Nanobody design against a carrier domain-containing protein from Enterobacterales

Target sequence: MENNMMPGSALSSDLQLIRGELYAMLAYRLGRKKADIAGRLNLAADLYVDSLDWVEIEIGVAETFGVELKENDVASMQTVDDLLRFLVEALDAQRFNGK

Starting nanobody, numbered sequentially rather than by an antibody scheme: QVQLQESGGGLVQPGGSLRLSCAASGTIFGRNIAGWYRQAPGKERELVASIARSGGINYAESVEGRFTISRDNVKNTLYLQMNSLKPEDTAMYYCRDVHARSWGQGTQVTVSS

The two are predicted to dock like this:
Amino acid sequence: MENNMMPGSALSSDLQLIRGELYAMLAYRLGRKKADIAGRLNLAADLYVDSLDWVEIEIGVAETFGVELKENDVASMQTVDDLLRFLVEALDAQRFNGK
Amino acid sequence: QVQLQESGGGLVQPGGSLRLSCAASGTIFGRNIAGWYRQAPGKERELVASIARSGGINYAESVEGRFTISRDNVKNTLYLQMNSLKPEDTAMYYCRDVHARSWGQGTQVTVSS
Repeated sequence: MENNMMPGSALSSDLQLIRGELYAMLAYRLGRKKADIAGRLNLAADLYVDSLDWVEIEIGVAETFGVELKENDVASMQTVDDLLRFLVEALDAQRFNGK
Repeated sequence: QVQLQESGGGLVQPGGSLRLSCAASGTIFGRNIAGWYRQAPGKERELVASIARSGGINYAESVEGRFTISRDNVKNTLYLQMNSLKPEDTAMYYCRDVHARSWGQGTQVTVSS
């Protein structure tokens, strides 16, 4: 059973790509091992992300995915899975707009 | 539209090496997350390696240390250098970026003594 991760979407073939790069980016920016990143972890409570770390994450997301995190988006995110879901949706929107 | 063409597969002995190439049109590898997947008979397609816009790289644990993903932005080509090949690396290999809408034909890698 997946860790309360959203069920596979029409982008299931891309989910592995997005998750892998997200976990690698978070591990790099937060000084963790990639194996220690999991979708269920709370960014603040489990990974100790503070306001300076959020600046690093916003930069990393833009550099890694070409996606901008906005203040309203960040305010609603608690877990790594919240961030993953946002990325999947944002990249999916870019894909259809590029048709 | 994105079009991808994999090449470079073949038959090789265990311990051997191959370099896979993926030529793209309709996308620019340097602007998107891109990666290599593989699919062995009777198994699901799995991510093997990926490279992000920033150049950040992720490998599946089973290939780390043996495979190297790279990108040539001048040629718009994605590569997978596969060293120390094992029979379990036998699969059809596919490249893909995050905006592709279909899979290519792939390139077969067969590692057999």

Nothing here was measured; every structure and every effect on binding is a prediction.

Design 1. The starting nanobody, our first template, received A100Y/R101W in CDR3. Ala100 and Arg101 had both hydrogen-bonded to target Arg95, with Arg101 also bringing a like charge close to it. Our calculations indicated that the pair disfavored complex formation. No reliable pose emerged, perhaps because adjacent aromatic rings were too bulky here.

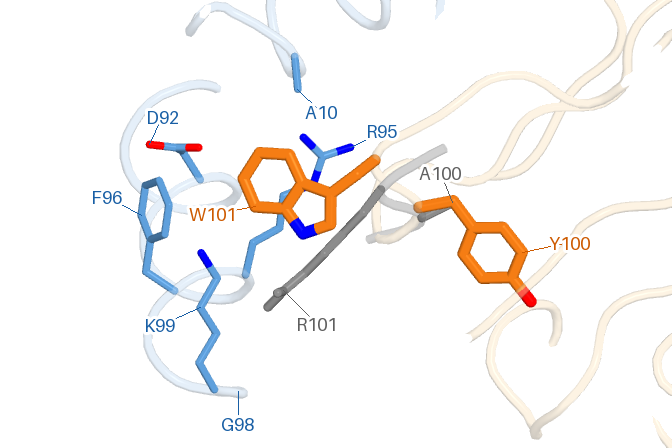
A100Y/R101W near target Arg95 and Phe96, with old side chains gray, new ones orange and target residues blue. The close-ups each come from a single predicted structure, whose polar contacts are dashed; the description keeps to bonds found in a majority of the models.

Design 2. I51L changed a CDR2 residue that only grazed target Glu21. For binding to the target, it was predicted to be detrimental. The binder could not be placed with confidence, which so marginal a contact did not explain.

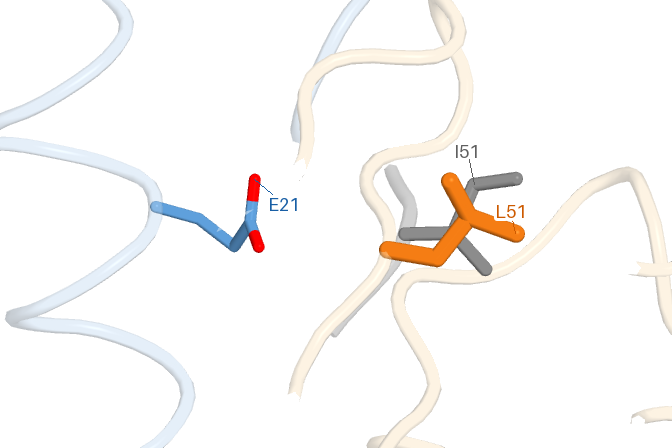
I51L beside target Glu21.

Design 3. I51F/N58G altered the same isoleucine along with CDR2's Asn58, which had rested on target Gly20 and hydrogen-bonded to target Lys34. Taken as a pair, the changes appeared to disfavor predicted binding strongly. The pose was uncertain; losing the asparagine side chain or enlarging residue 51 could have been responsible.

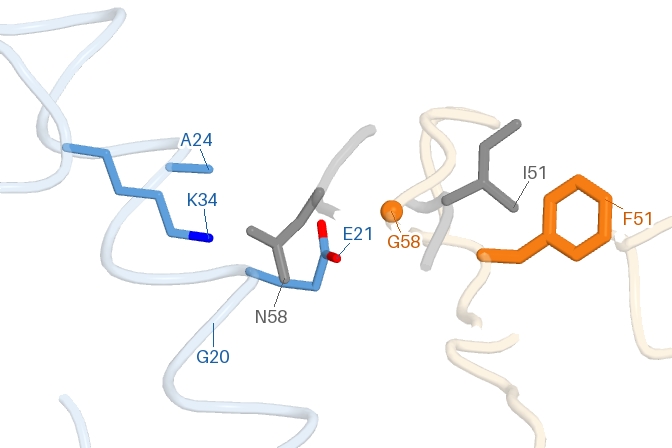
I51F/N58G with target Gly20, Glu21 and Lys34.

Design 4. A34T/S54N/A100V changed all three CDRs. Ala34 had brushed target Leu17, Ser54 had lain against target Glu63 with a hydrogen bond between their backbones, and Ala100 had bonded through its backbone to target Arg95. The way I saw it, the trio was a predicted gain for binding, and it became the template. Thr34 and Asn54 kept the old contacts, while Val100 only skimmed target Asp14 and Arg95. Elsewhere, binder Tyr37 and Arg53 gained hydrogen bonds to the backbones of target Leu17 and Thr64, respectively; binder Arg101 settled against target Arg95, and binder Ile33 left target Glu21. The benefit may have come from a small reseating of the interface.

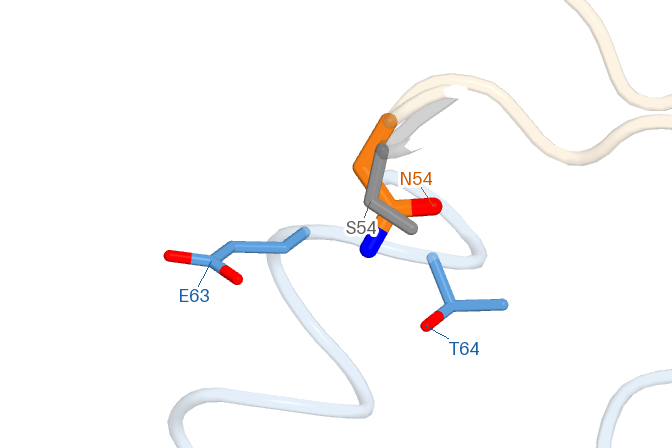
S54N with target Glu63 and Thr64.

Design 5. G35Y put a ring on a CDR1 glycine that had scarcely reached target Leu17. Our calculations indicated that it strongly disfavored complex formation. No dependable pose was found, suggesting that there was too little room for a large side chain.

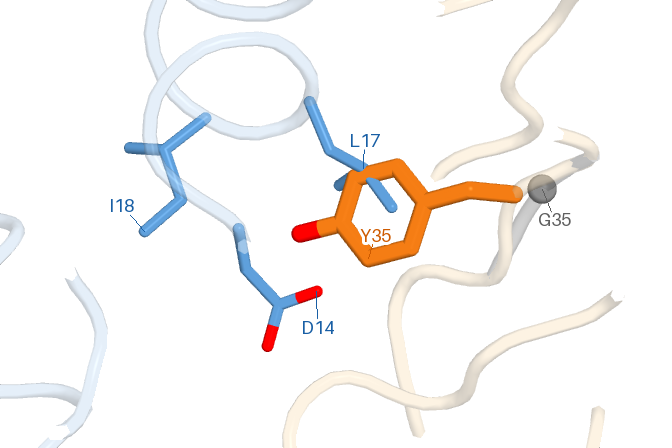
G35Y laid onto the template's pose, near target Asp14, Leu17 and Ile18.

Design 6. I33Y/T34K replaced two CDR1 residues: Ile33, seated against target Leu17 and Phe65, and Thr34, in faint contact with that leucine. For binding, the pair was computed to be highly detrimental. The complex was poorly defined. A larger ring or a new charge may have been hard to accommodate beside this hydrophobic patch.

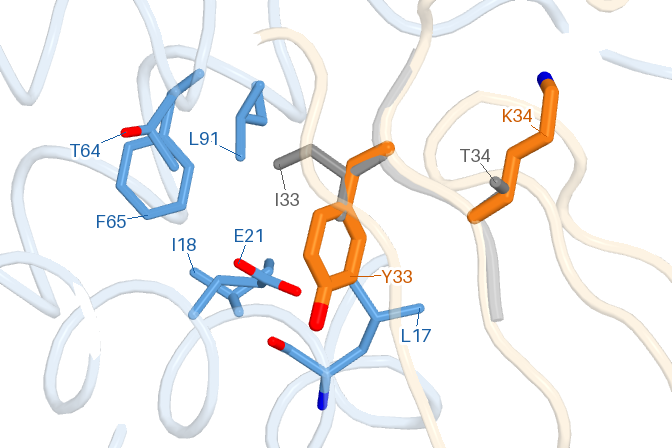
I33Y/T34K overlaid on the template's pose, with target Leu17 and Phe65.

Design 7. N58Y exchanged the CDR2 asparagine that touched target Gly20 and hydrogen-bonded to target Lys34. Taken on its own, it appeared to disfavor binding in the model. Tyr58 leaned on both residues but made no hydrogen bond, and its packing apparently did not repay that loss.

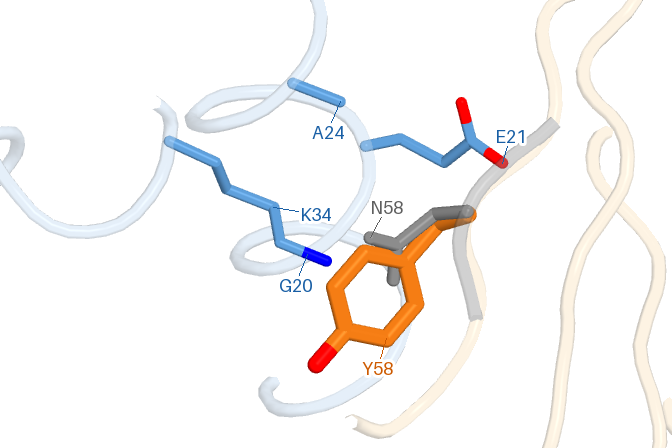
N58Y with target Gly20 and Lys34.

Design 8. I33M/R53S/I57V spanned CDR1 and CDR2. Ile33 had contacted target Leu17 and Phe65, Arg53 had stretched along target Thr64, Phe65 and Gly66, and Ile57 had grazed target Glu21. As I read the prediction, this was a large loss for binding. No trustworthy pose remained. Serine's shorter reach or methionine's flexibility could have loosened the packing, but the effects were inseparable.

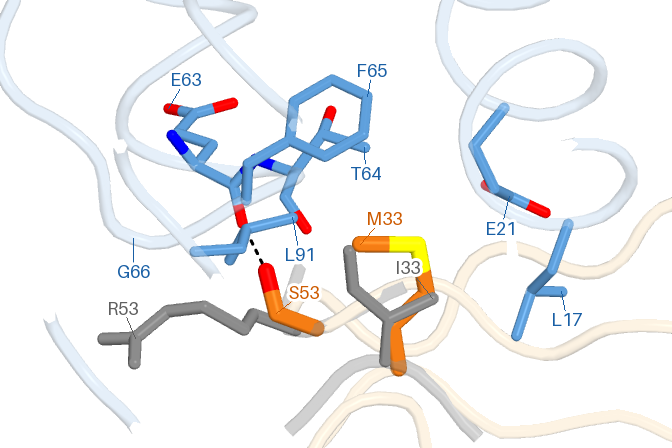
I33M/R53S with target Leu17, Thr64, Phe65 and Gly66.

Design 9. I33V/N58L trimmed the isoleucine on target Leu17 and Phe65 and replaced the asparagine bonded to target Lys34. Our calculations indicated that the pair favored complex formation, and it became the template. Val33 kept both hydrophobic partners, while Leu58 traded the hydrogen bond for packing along target Gly20, Glu21 and Ala24. Binder Arg53 lost touch with target Phe65. Leucine plausibly suited the helix surface left open by glycine and alanine, though neither change was tested alone.

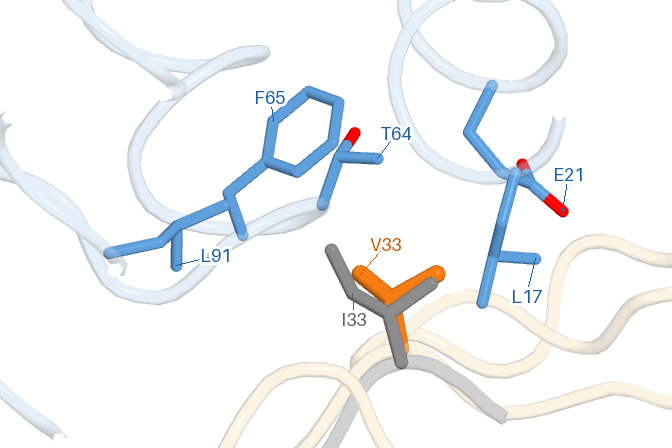
I33V with target Leu17 and Phe65.

Design 10. V33T/S50R/A52L changed the valine on target Leu17 and Phe65 and two small CDR2 residues. Ser50 had hydrogen-bonded to target Glu21, and Ala52 had nestled against target Glu21 and Thr64. For binding, the set was predicted to be severely detrimental. It gave no credible pose. Although arginine can pair with glutamate, crowding may have prevailed, and threonine added polarity at a hydrophobic contact.

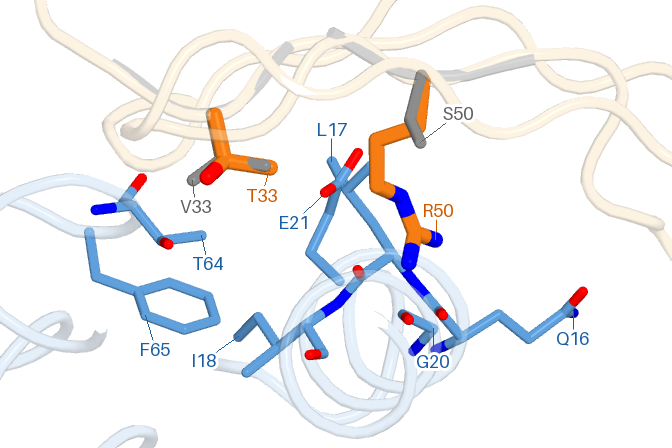
V33T/S50R placed on the template's pose, with target Leu17, Glu21 and Phe65.

Design 11. V98A shortened a CDR3 valine that lay among target Asp14, Leu17, Ile18 and Leu91 and bonded through its backbone to target Arg95. Taken on its own, it appeared to weaken predicted binding greatly. The binder's placement became uncertain, probably because a lone methyl group could not cover this largely hydrophobic surface.

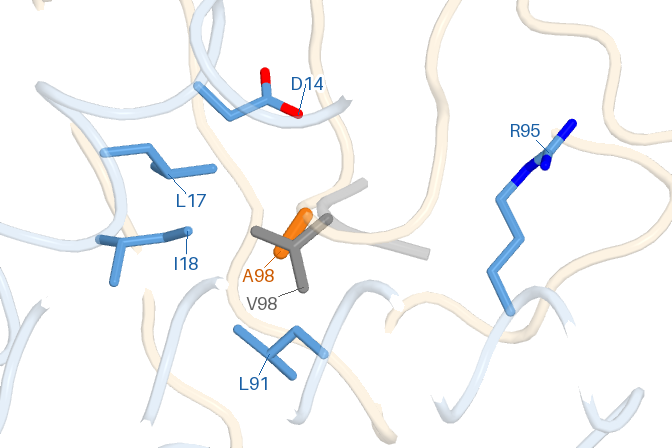
V98A with target Asp14, Leu17, Ile18 and Leu91.

Design 12. T34A/N54S/L58N restored three starting residues. Thr34 had brushed target Leu17, Asn54 had shared a backbone hydrogen bond with target Glu63, and Leu58 had covered target Gly20, Glu21 and Ala24. To my eye, the reversal was a large predicted loss for binding. Contacts at binder positions 34 and 54 were unchanged, whereas Asn58 regained its bond to target Lys34 but gave up the packing. That pointed toward position 58 without isolating it.

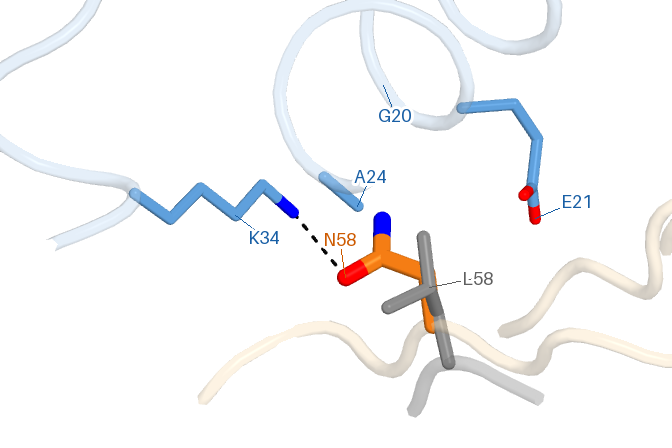
L58N with target Gly20, Glu21, Ala24 and Lys34.

Design 13. T34I/G35F/R53N altered two CDR1 residues at the fringe of target Leu17, plus Arg53, which had touched target Glu63, Thr64 and Gly66 and bonded to that threonine's backbone. Our calculations indicated that the set strongly disfavored complex formation. No convincing pose appeared. The ring at position 35 was a likely cause, given design 5, although the other changes may have contributed.

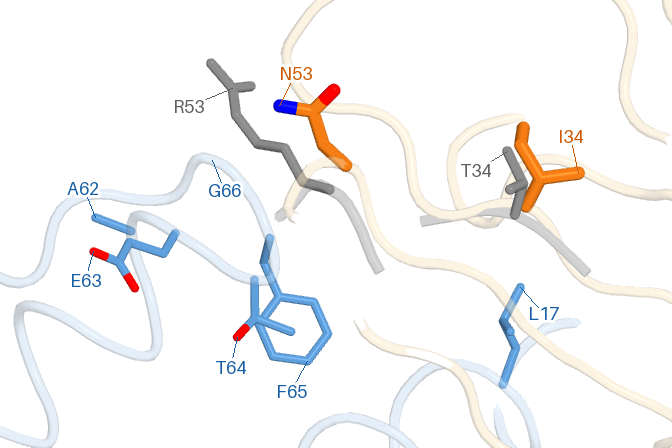
T34I/R53N laid onto the template's pose, with target Leu17, Glu63 and Thr64.

Design 14. G35W/R96Y replaced the glycine near target Leu17 and CDR3's Arg96, which had formed a salt bridge with target Asp14 while sitting close to target Arg95. For binding, the pair was modelled as highly detrimental. The pose was unresolved. Bulk at position 35 and removal of the salt bridge were both plausible causes.

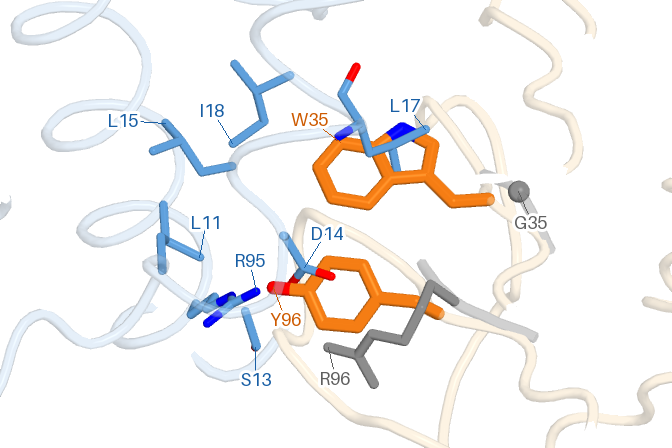
G35W/R96Y overlaid on the template's pose, with target Asp14, Leu17 and Arg95.

Design 15. R101E reversed the charge of a CDR3 arginine lying against target Arg95 and Phe96. Taken on its own, it appeared to favor binding in the prediction, and it was carried into the template. Glu101 made only glancing contact with target Arg95, and binder Tyr37 lost its hydrogen bond to the backbone of target Ser13. With no new salt bridge, relief of repulsion seemed the likeliest reason. Design 1 had also removed this positive charge, but had added two rings.

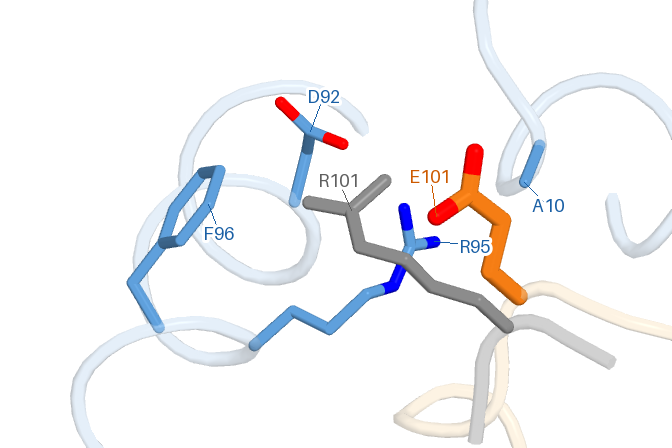
R101E with target Arg95 and Phe96.

Design 16. I51R/N54A/V98I changed Ile51 at the edge of target Glu21, Asn54 on target Glu63, and Val98 amid target Asp14, Leu17, Ile18 and Leu91. The way I saw it, this was a predicted loss for binding. Arg51 and Ala54 kept the earlier contacts. Ile98 gained a backbone hydrogen bond to target Arg95 but no longer packed against target Asp14 or Ile18. It may have fitted less well than valine, though replacing Ile51 was also suspect after design 2.

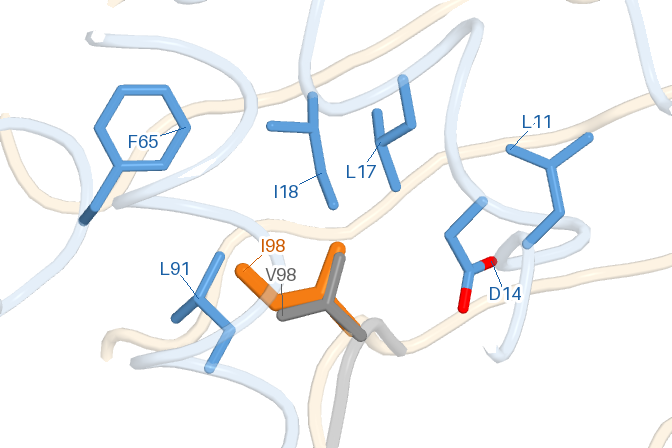
V98I with target Asp14, Leu17, Ile18 and Leu91.

Design 17. G56H added a side chain to a CDR2 glycine that had hardly contacted target Glu21. Our calculations indicated that it favored complex formation, and it was kept. His56 hydrogen-bonded to that glutamate, probably helping by giving the carboxylate another partner alongside binder Ser50.

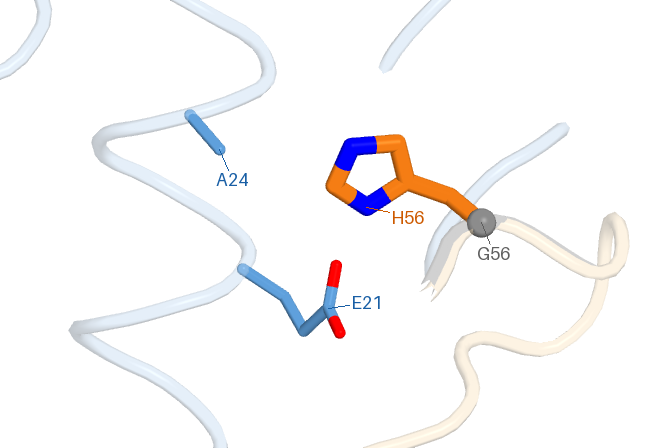
G56H with target Glu21 and Ala24.

Design 17, carrying I33V/A34T/S54N/G56H/N58L/A100V/R101E, was the best overall. It had a confidently modelled interface and was predicted to bind far better than the starting nanobody.

Final sequence: QVQLQESGGGLVQPGGSLRLSCAASGTIFGRNVTGWYRQAPGKERELVASIARNGHILYAESVEGRFTISRDNVKNTLYLQMNSLKPEDTAMYYCRDVHVESWGQGTQVTVSS

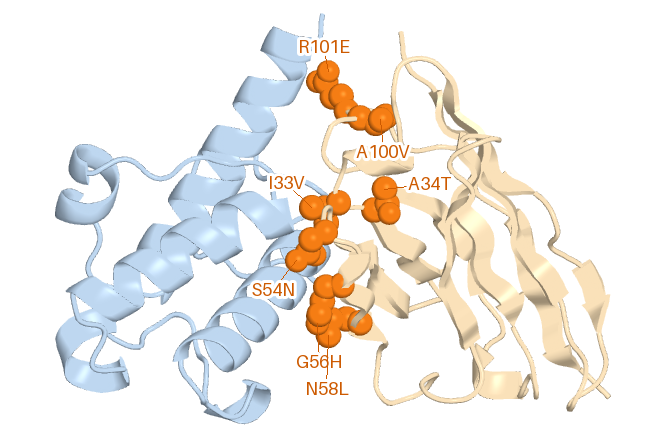
The final complex, with the target pale blue, the binder pale orange and side chains that differ from the start as orange spheres.

Against this target, the predictions favored modest aliphatic side chains for packing: binder Val33 on target Leu17 and Phe65, Val98 on target Asp14 and Leu17, and Leu58 along target Gly20, Glu21 and Ala24. They favored hydrogen-bonding side chains at binder positions 50 and 56 for target Glu21, and glutamate over arginine at 101 near target Arg95. Binder Arg96 kept its salt bridge to target Asp14.

The favored interface also used backbone hydrogen bonds, from binder residues 53 and 54 to target Thr64 and Glu63, and from 98 and 100 to target Arg95. Binder His99 bonded to target Gln94, and framework Tyr37, Arg45, Leu47 and Trp103 together met target Ser13, Gln16 and Leu17, though none of these five was varied.

The predictions argued against aromatic rings at binder position 35, tyrosine at 58, alanine at 98 and replacing Ile51. Larger side chains at 33, 50 and 52 also looked unfavorable, but that evidence came only from combined changes.